A protein surface that mixes oily side chains with charged ones poses a chemical problem: a binder has to cover the former without stranding the latter away from water or a partner. The target here is shikimate kinase from Candidatus Pelagibacter sp. TMED196, and the binder is a three-helix minibinder of 72 residues. All structures and binding outcomes below are computed, not measured in a laboratory.

Target sequence: MNTLKKNLVLTGMMGSGKTTIGKSLSQRLNMQFADIDDIIEKKNGLSISAIFEQRGEKAFRAEEEEESKKAIKKSNIIIALGGGAFINENIRDEIKKNSVSIWLDLDIEILYKRVKLSQKRPLLKNSSKEELKKINNDRKKIYSLADFKIQCTLKNKDQIINEIVKIYASR

Starting binder: SEEMRRTGRRNLEKALAERLSAAEATNYLLFFLDRFGLADLDDPSVTEEEKRENAAFIGEMIELFLEYIRNN

Computed backbone of the complex, before any changes:
């Protein structure tokens, strides 16, 4: 008889690939999967960008909180949180009740390198890089409230998935 | 994509017209980077040229938001 599994919540700044990782995990772990941004888009019939344009950030954040909490309250589910959702204490409080949270951390220097190598625009100013680094460091304090952290820099998705499975099995 | 870039510019213009605080603009920048900053890196349907266009756009948005944040 299998024991009830805790939910798994994926969060992180610049979290490209959370959906792909989450879908692969759901198949490997035999769990449901929800991407909060996808749920919001389907409910509204609009992309996230269009929702921001037509309804503004405050309306988006309210719906984000509502849909995140609904998904977290389910059982045996892997949840990919939308960008910035983990900053919301109400969402974090709900996660703590029945979920394992994993911060998928990417080095912000990857973003700077991308922009520098675009070759189509002036380089990002050094002062802007320092400001962005400070903003990112302030946010890392909140992301560190997650139960676990995975350094994703220079890892492929299979490597990240294997680390998550190892963490989830060991808990 | 070109749609993502066009919509991002429009959202910025709307946000600036509403006179966001520095904290609100910081939050929007971080949402933008989290959603779009690296989204295309592992997408095989996105060409290398499109990735460069996206990177250039991301750099423009970073500079624009940081300039706004500095001044507010």
């Amino acid at each position: 008889m299998n024991t009830l599994k805790k939910n798994l919540v994926l969060t992180g700044m610049m979290g490209s690939g959370k959906t792909t990782i989450g879908k692969s995990l759901s198949q490997r772990l035999n769990m449901q999967f929800a991407d909060i941004d996808d749920i919001i888009e389907k409910k509204n019939g609009l992309s996230i960008s269009a929702i921001f344009e037509q309804r503004g950030e405050k309306a988006f954040r309210a719906e984000e909180e509502e849909e995140s909490k609904k998904a977290i309250k389910k059982s045996n589910i892997i949840i990919a949180l939308g960008g910035g959702a983990f900053i919301n204490e109400n969402i974090r409080d709900e996660i703590k009740k029945n979920s394992v949270s994993i911060w998928l951390d990417l080095d912000i220097e990857i973003l700077y390198k991308r922009v520098k190598l675009s070759q189509k625009r002036p380089l990002l100013k050094n002062s802007s890089k320092e400001e962005l680094k400070k903003i990112n460091n302030d946010r890392k304090k909140i992301y560190s409230l997650a139960d676990f952290k995975i350094q994703c820099t220079l890892k492929n998705k299979d490597q990240i998935i294997n680390e998550i499975v190892k963490i989830y099995a060991s808990r | 994509s070109e749609e993502m870039r066009r919509t991002g510019r429009r959202n910025l213009e709307k946000a600036l017209a509403e006179r966001l605080s520095a904290a609100e603009a910081t939050n929007y920048l971080l949402f933008f980077l989290d959603r779009f900053g690296l989204a295309d890196l592992d997408d095989p349907s996105v060409t290398e040229e499109e990735k460069r266009e996206n990177a250039a756009f991301i750099g423009e948005m970073i500079e624009l938001f940081l300039e706004y944040i500095r001044n507010n």

Each trial edits the best design so far, called the parent, and is compared with it.

Is binding impaired by Leu33Tyr/Glu49Arg? Yes, severely, in the prediction, and no reliable pose emerges. In the parent, Leu33 on helix 2 rests against the target's Leu111 and Leu132, while Glu49 on helix 3 has no lasting contact. A larger, polar tyrosine may fit poorly between leucines, but the charge reversal could also matter.

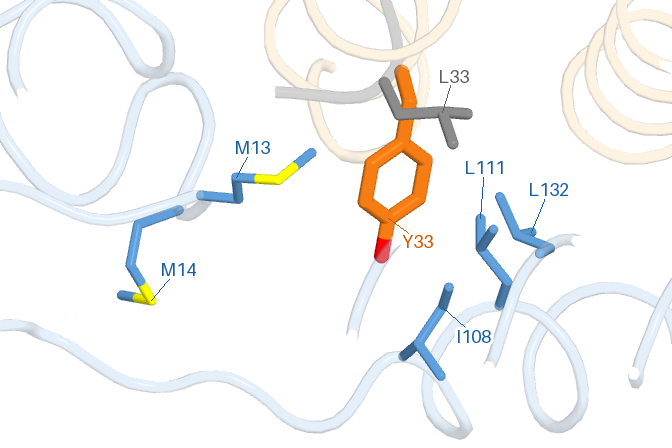
Leu33Tyr near the target's Met13, Leu111 and Leu132, with the old side chain gray, the new one orange and target residues blue. Only one of the repeated predictions is pictured each time, with dashes for its possible hydrogen bonds; only those that persist from model to model count as bonds in the text.

What is the expected binding outcome of Ala39Tyr? Probably greatly diminished binding. Ala39, on helix 2, makes no consistent target contact, yet the variant cannot be placed with confidence. Perhaps there is no room for a ring.

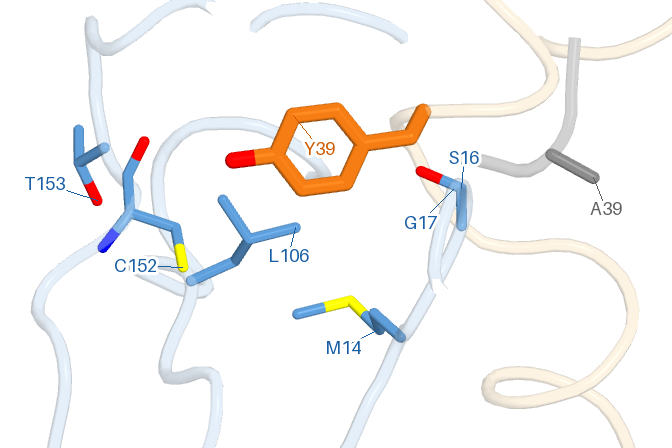
Ala39Tyr laid onto the parent's pose, near the target's Met14, Ser16 and Leu106.

How does the model characterise Phe31Val/Asp42Val? As impaired binding. On helix 2, Phe31 touches the target's Ile48, Phe52 and Phe60, whereas valine misses Phe60. In the binder's loop, position 42 trades a salt bridge with the target's Lys157 for contact with its Thr20. Either loss could be responsible.

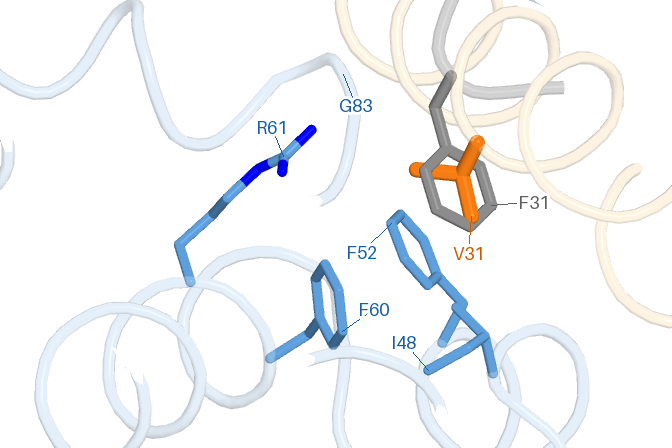
Phe31Val among the target's Ile48, Phe52 and Phe60.

How would binding shift if the binder took on Arg52Glu/Ala56Glu? It is predicted to weaken. On helix 3, position 52 only grazes the target before and after, and Glu56 lies against the target's Lys120 as alanine did, without a salt bridge. The pose moves, and the target's Arg114 loses its bonds to the binder's Gly37 and Asp40, pairing with Asp42 instead. That rearrangement may be the cost.

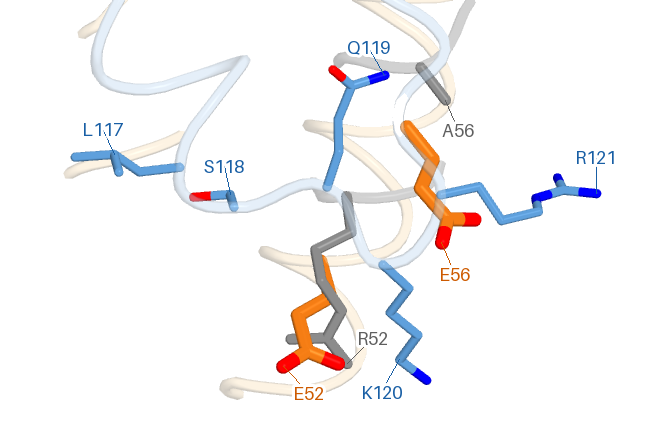
Arg52Glu/Ala56Glu beside the target's Ser118, Gln119 and Lys120.

Would Phe36Leu/Leu66Lys count as affinity maturation? No, predicted affinity erodes sharply, leaving no trustworthy pose. Phe36 on helix 2 only brushes the target's Ser49, while Leu66 on helix 3 lies against its Ser128 and Glu131. Lysine might seem a good partner for that glutamate, but the two edits' effects cannot be separated.

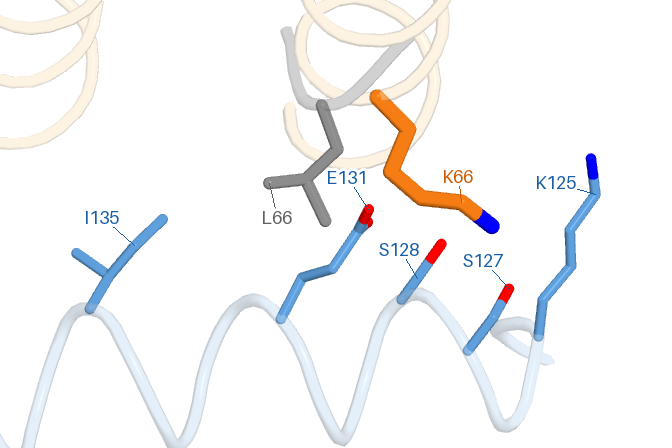
Leu66Lys laid onto the parent's pose, near the target's Lys125, Ser128 and Glu131.

Is binding impaired by Thr26Glu? Not at all; it is predicted to be enhanced, and this design becomes the parent. On helix 2, glutamate touches the target's Ile135 just as threonine did, so the local contact does not explain the gain. Farther off, the binder's Glu3 and Arg35 gain hydrogen bonds to the target's Ser49, possibly reflecting better seating.

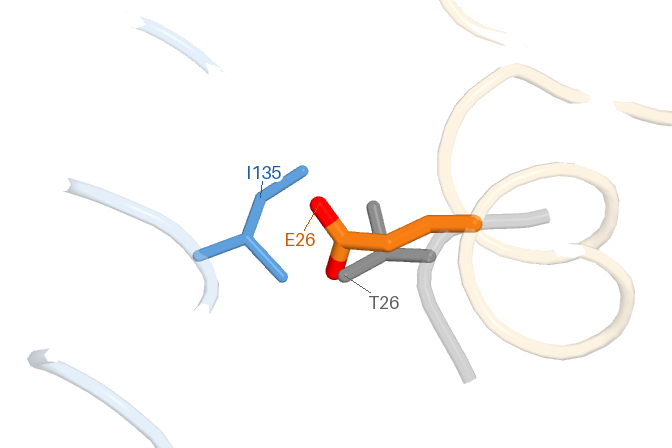
Thr26Glu beside the target's Ile135.

What is the expected outcome of Tyr28Gln/Gly59Val? Probably much weaker binding, with no dependable pose. Tyr28 on helix 2 leans on the target's Phe52 and Glu57, and Gly59 on helix 3 skims its Val115 and Leu124. Removing an aromatic contact could hurt, as could adding bulk at a close approach.

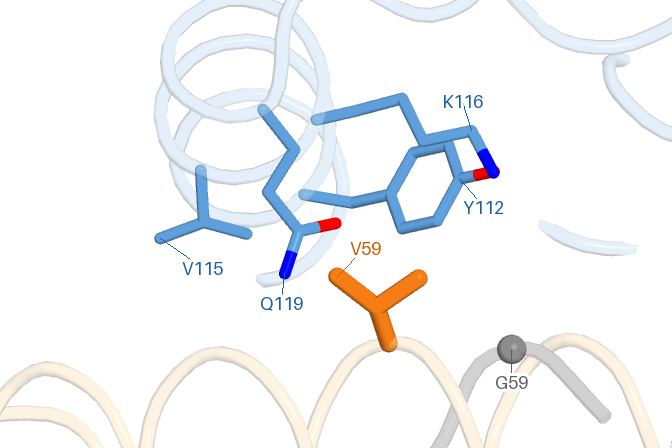
Gly59Val with the target's Tyr112, Val115, Lys116 and Gln119.

How does the model characterise Leu30Trp/Arg35Asn? As heavily impaired binding. Both positions are on helix 2. Tryptophan keeps leucine's contacts with the target's Ile135 and Arg139 and adds Met13 and Asn136, but the binder's Asp34 loses its salt bridge to Arg139. Arg35 pairs with the target's Glu41, hydrogen-bonds to Ser49 and lies along Ile48; asparagine scarcely reaches Ile48. The lost polar bonds may outweigh the extra packing.

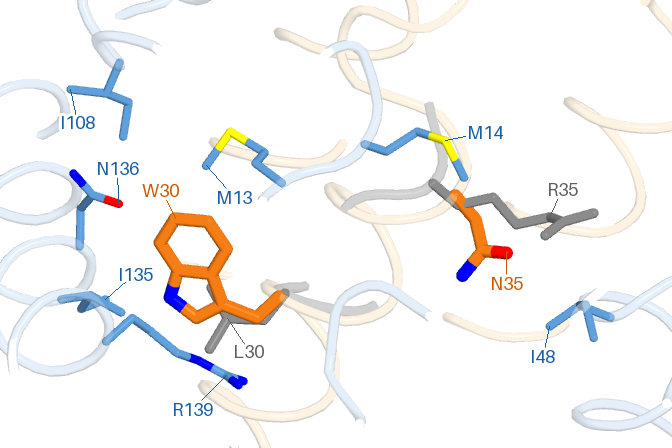
Leu30Trp/Arg35Asn with the target's Met13, Ile48, Ile135, Asn136 and Arg139.

How would binding shift with Arg35Tyr/Leu66Gln? It is predicted to weaken drastically, and the pose becomes uncertain. Tyrosine cannot supply arginine's charge to the target's Glu41, and glutamine is more polar than the leucine it replaces on helix 3. Both positions have featured in earlier setbacks, but never alone.

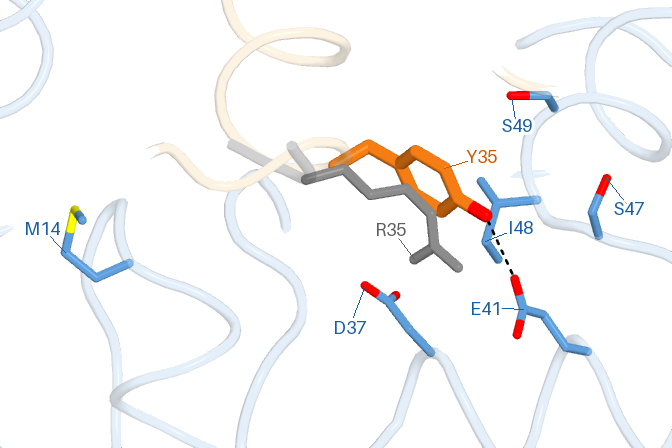
Arg35Tyr near the target's Asp37, Glu41, Ile48 and Ser49.

Would Arg35His count as affinity maturation? No, predicted affinity erodes. Histidine touches the target's Ile48 and Gly83 but gives up the bonds to Glu41 and Ser49. This single edit suggests that arginine's reach and positive charge matter, consistent with the asparagine and tyrosine variants.

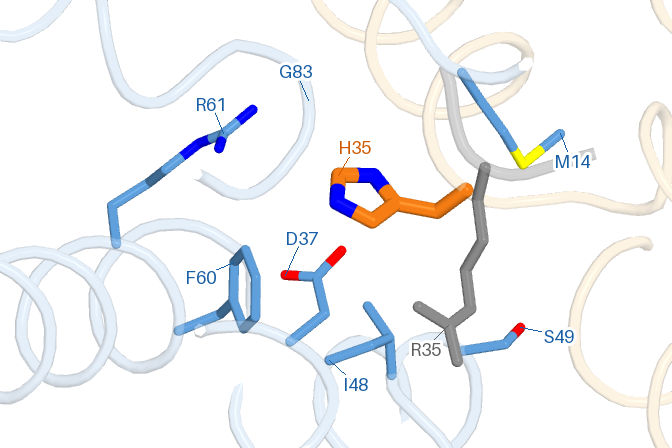
Arg35His near the target's Ile48, Ser49 and Gly83.

Is binding impaired by Phe31Ile? Yes, strongly, according to the model. Isoleucine keeps this parent's contacts with the target's Ile48 and Phe52 and even adds Phe60, so the local contacts do not explain the drop, though the binder's Glu3 lets go of the target's Ser49. Together with the valine variant, this suggests that a flat ring fits better than a branched side chain.

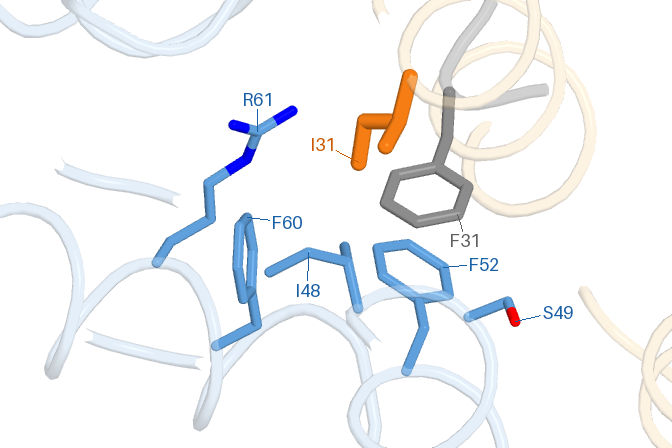
Phe31Ile among the target's Ile48, Phe52 and Phe60.

What is the expected outcome of Glu63Thr? Probably diminished binding. From helix 3, Glu63 lies against the target's Leu124 and hydrogen-bonds to Ser128 and the backbone of Lys125. Threonine manages only a bond to the Leu123 backbone, presumably being too short to span this stretch.

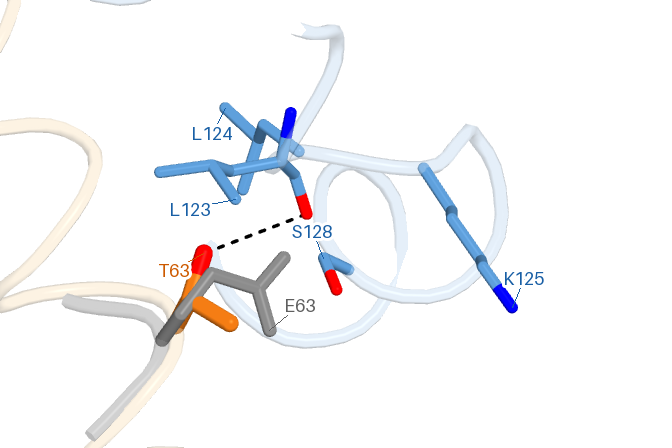
Glu63Thr beside the target's Leu123, Leu124, Lys125 and Ser128.

How does the model characterise Asp34Ser? As badly impaired binding, without a credible pose. Asp34, on helix 2, forms a salt bridge with the target's Arg139, touches Gly83 and bonds backbone to backbone with Met14. Serine could in principle keep the backbone bond, so the missing carboxylate is the likelier cause.

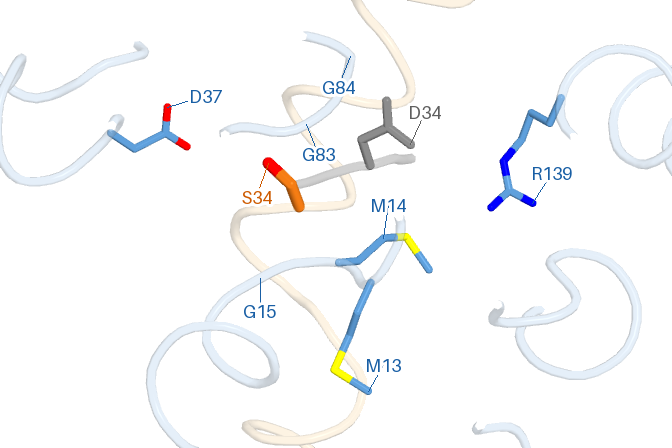
Asp34Ser near the target's Met14, Gly83 and Arg139.

How would binding shift with Asn11Leu/Asn27Arg? It is predicted to strengthen, and both edits pass into the new parent. On helix 1, Asn11 hardly meets the target's Phe52, whereas leucine settles against the ring. On helix 2, position 27 upgrades a hydrogen bond with the target's Glu57 to a salt bridge. Both matches make chemical sense, and neither can be credited alone.

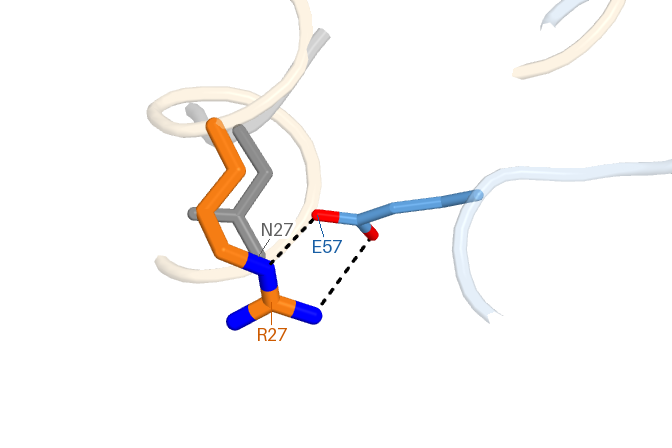
Asn27Arg beside the target's Glu57.

Would Gly37Ala/Leu41Glu count as affinity maturation? No, predicted affinity stays about flat, so the parent stands. On helix 2, position 37 loses its backbone hydrogen bond to the target's Arg114. Glu41 replaces leucine's packing on that arginine with a salt bridge and touches the target's Leu106 and Ile110. Gains and losses may cancel.

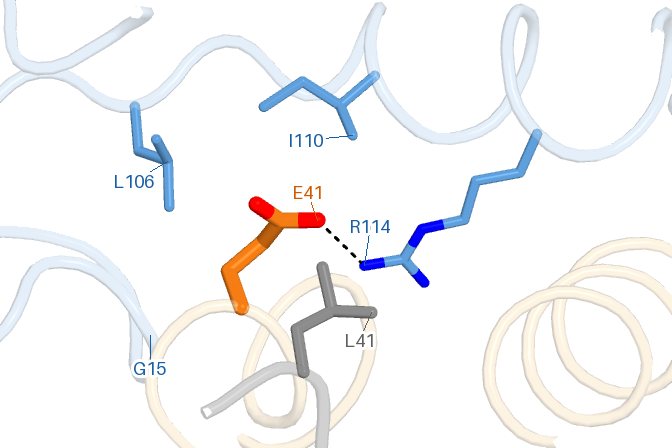
Leu41Glu near the target's Leu106, Ile110 and Arg114.

Is binding impaired by Ala15Val? No, it is predicted to be roughly preserved, and the parent is kept. Neither side chain at this helix 1 position makes lasting contact with the target, which probably explains the indifference.

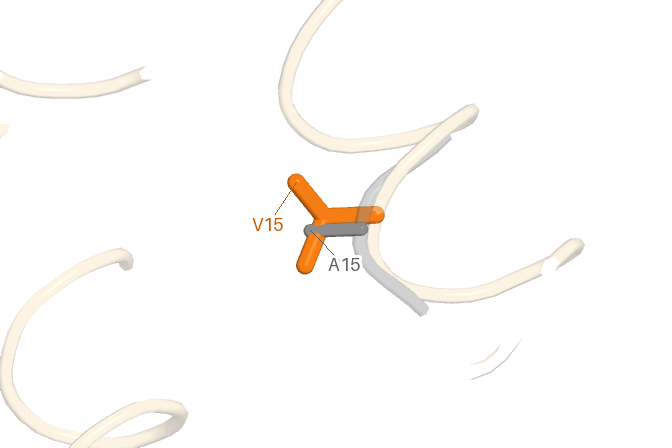
Ala15Val, with no target residue close enough to be drawn.

The best design overall carries Asn11Leu/Thr26Glu/Asn27Arg. It is predicted to bind far better than the start, with a confidently modelled interface.

Final binder: SEEMRRTGRRLLEKALAERLSAAEAERYLLFFLDRFGLADLDDPSVTEEEKRENAAFIGEMIELFLEYIRNN

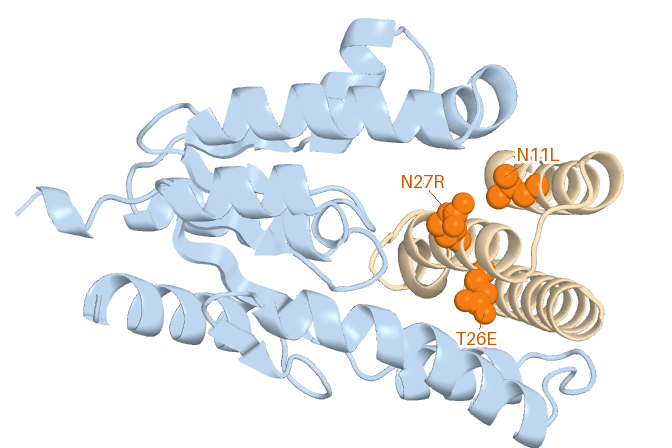
The final complex, with the target pale blue, the binder pale orange and the side chains that differ from the start as orange spheres.

The predictions favor a binder whose second helix carries most of the interface. The target's Ile48 and Phe52 are best met by phenylalanine at binder position 31, with Tyr28 and Leu11 alongside, while the binder's Leu33, Leu38 and Ile62 cover the patch around the target's Leu111 and Leu132. The clearest polar preferences are the binder's Asp34 for the target's Arg139, Arg35 for its Glu41 and Ser49, and Glu63 for its Lys125 backbone and Ser128. Binder Glu26 is also favored, for less obvious reasons, as is Arg27, facing the target's Glu57, when combined with Leu11.

The predictions argue against shortening or neutralising the binder's charged side chains at 34, 35 and 63, replacing the ring at 31 with a branched side chain, or putting a bulky ring at 39. Edits at 28, 30, 33, 59 and 66 also call for caution, although they were tried only in pairs.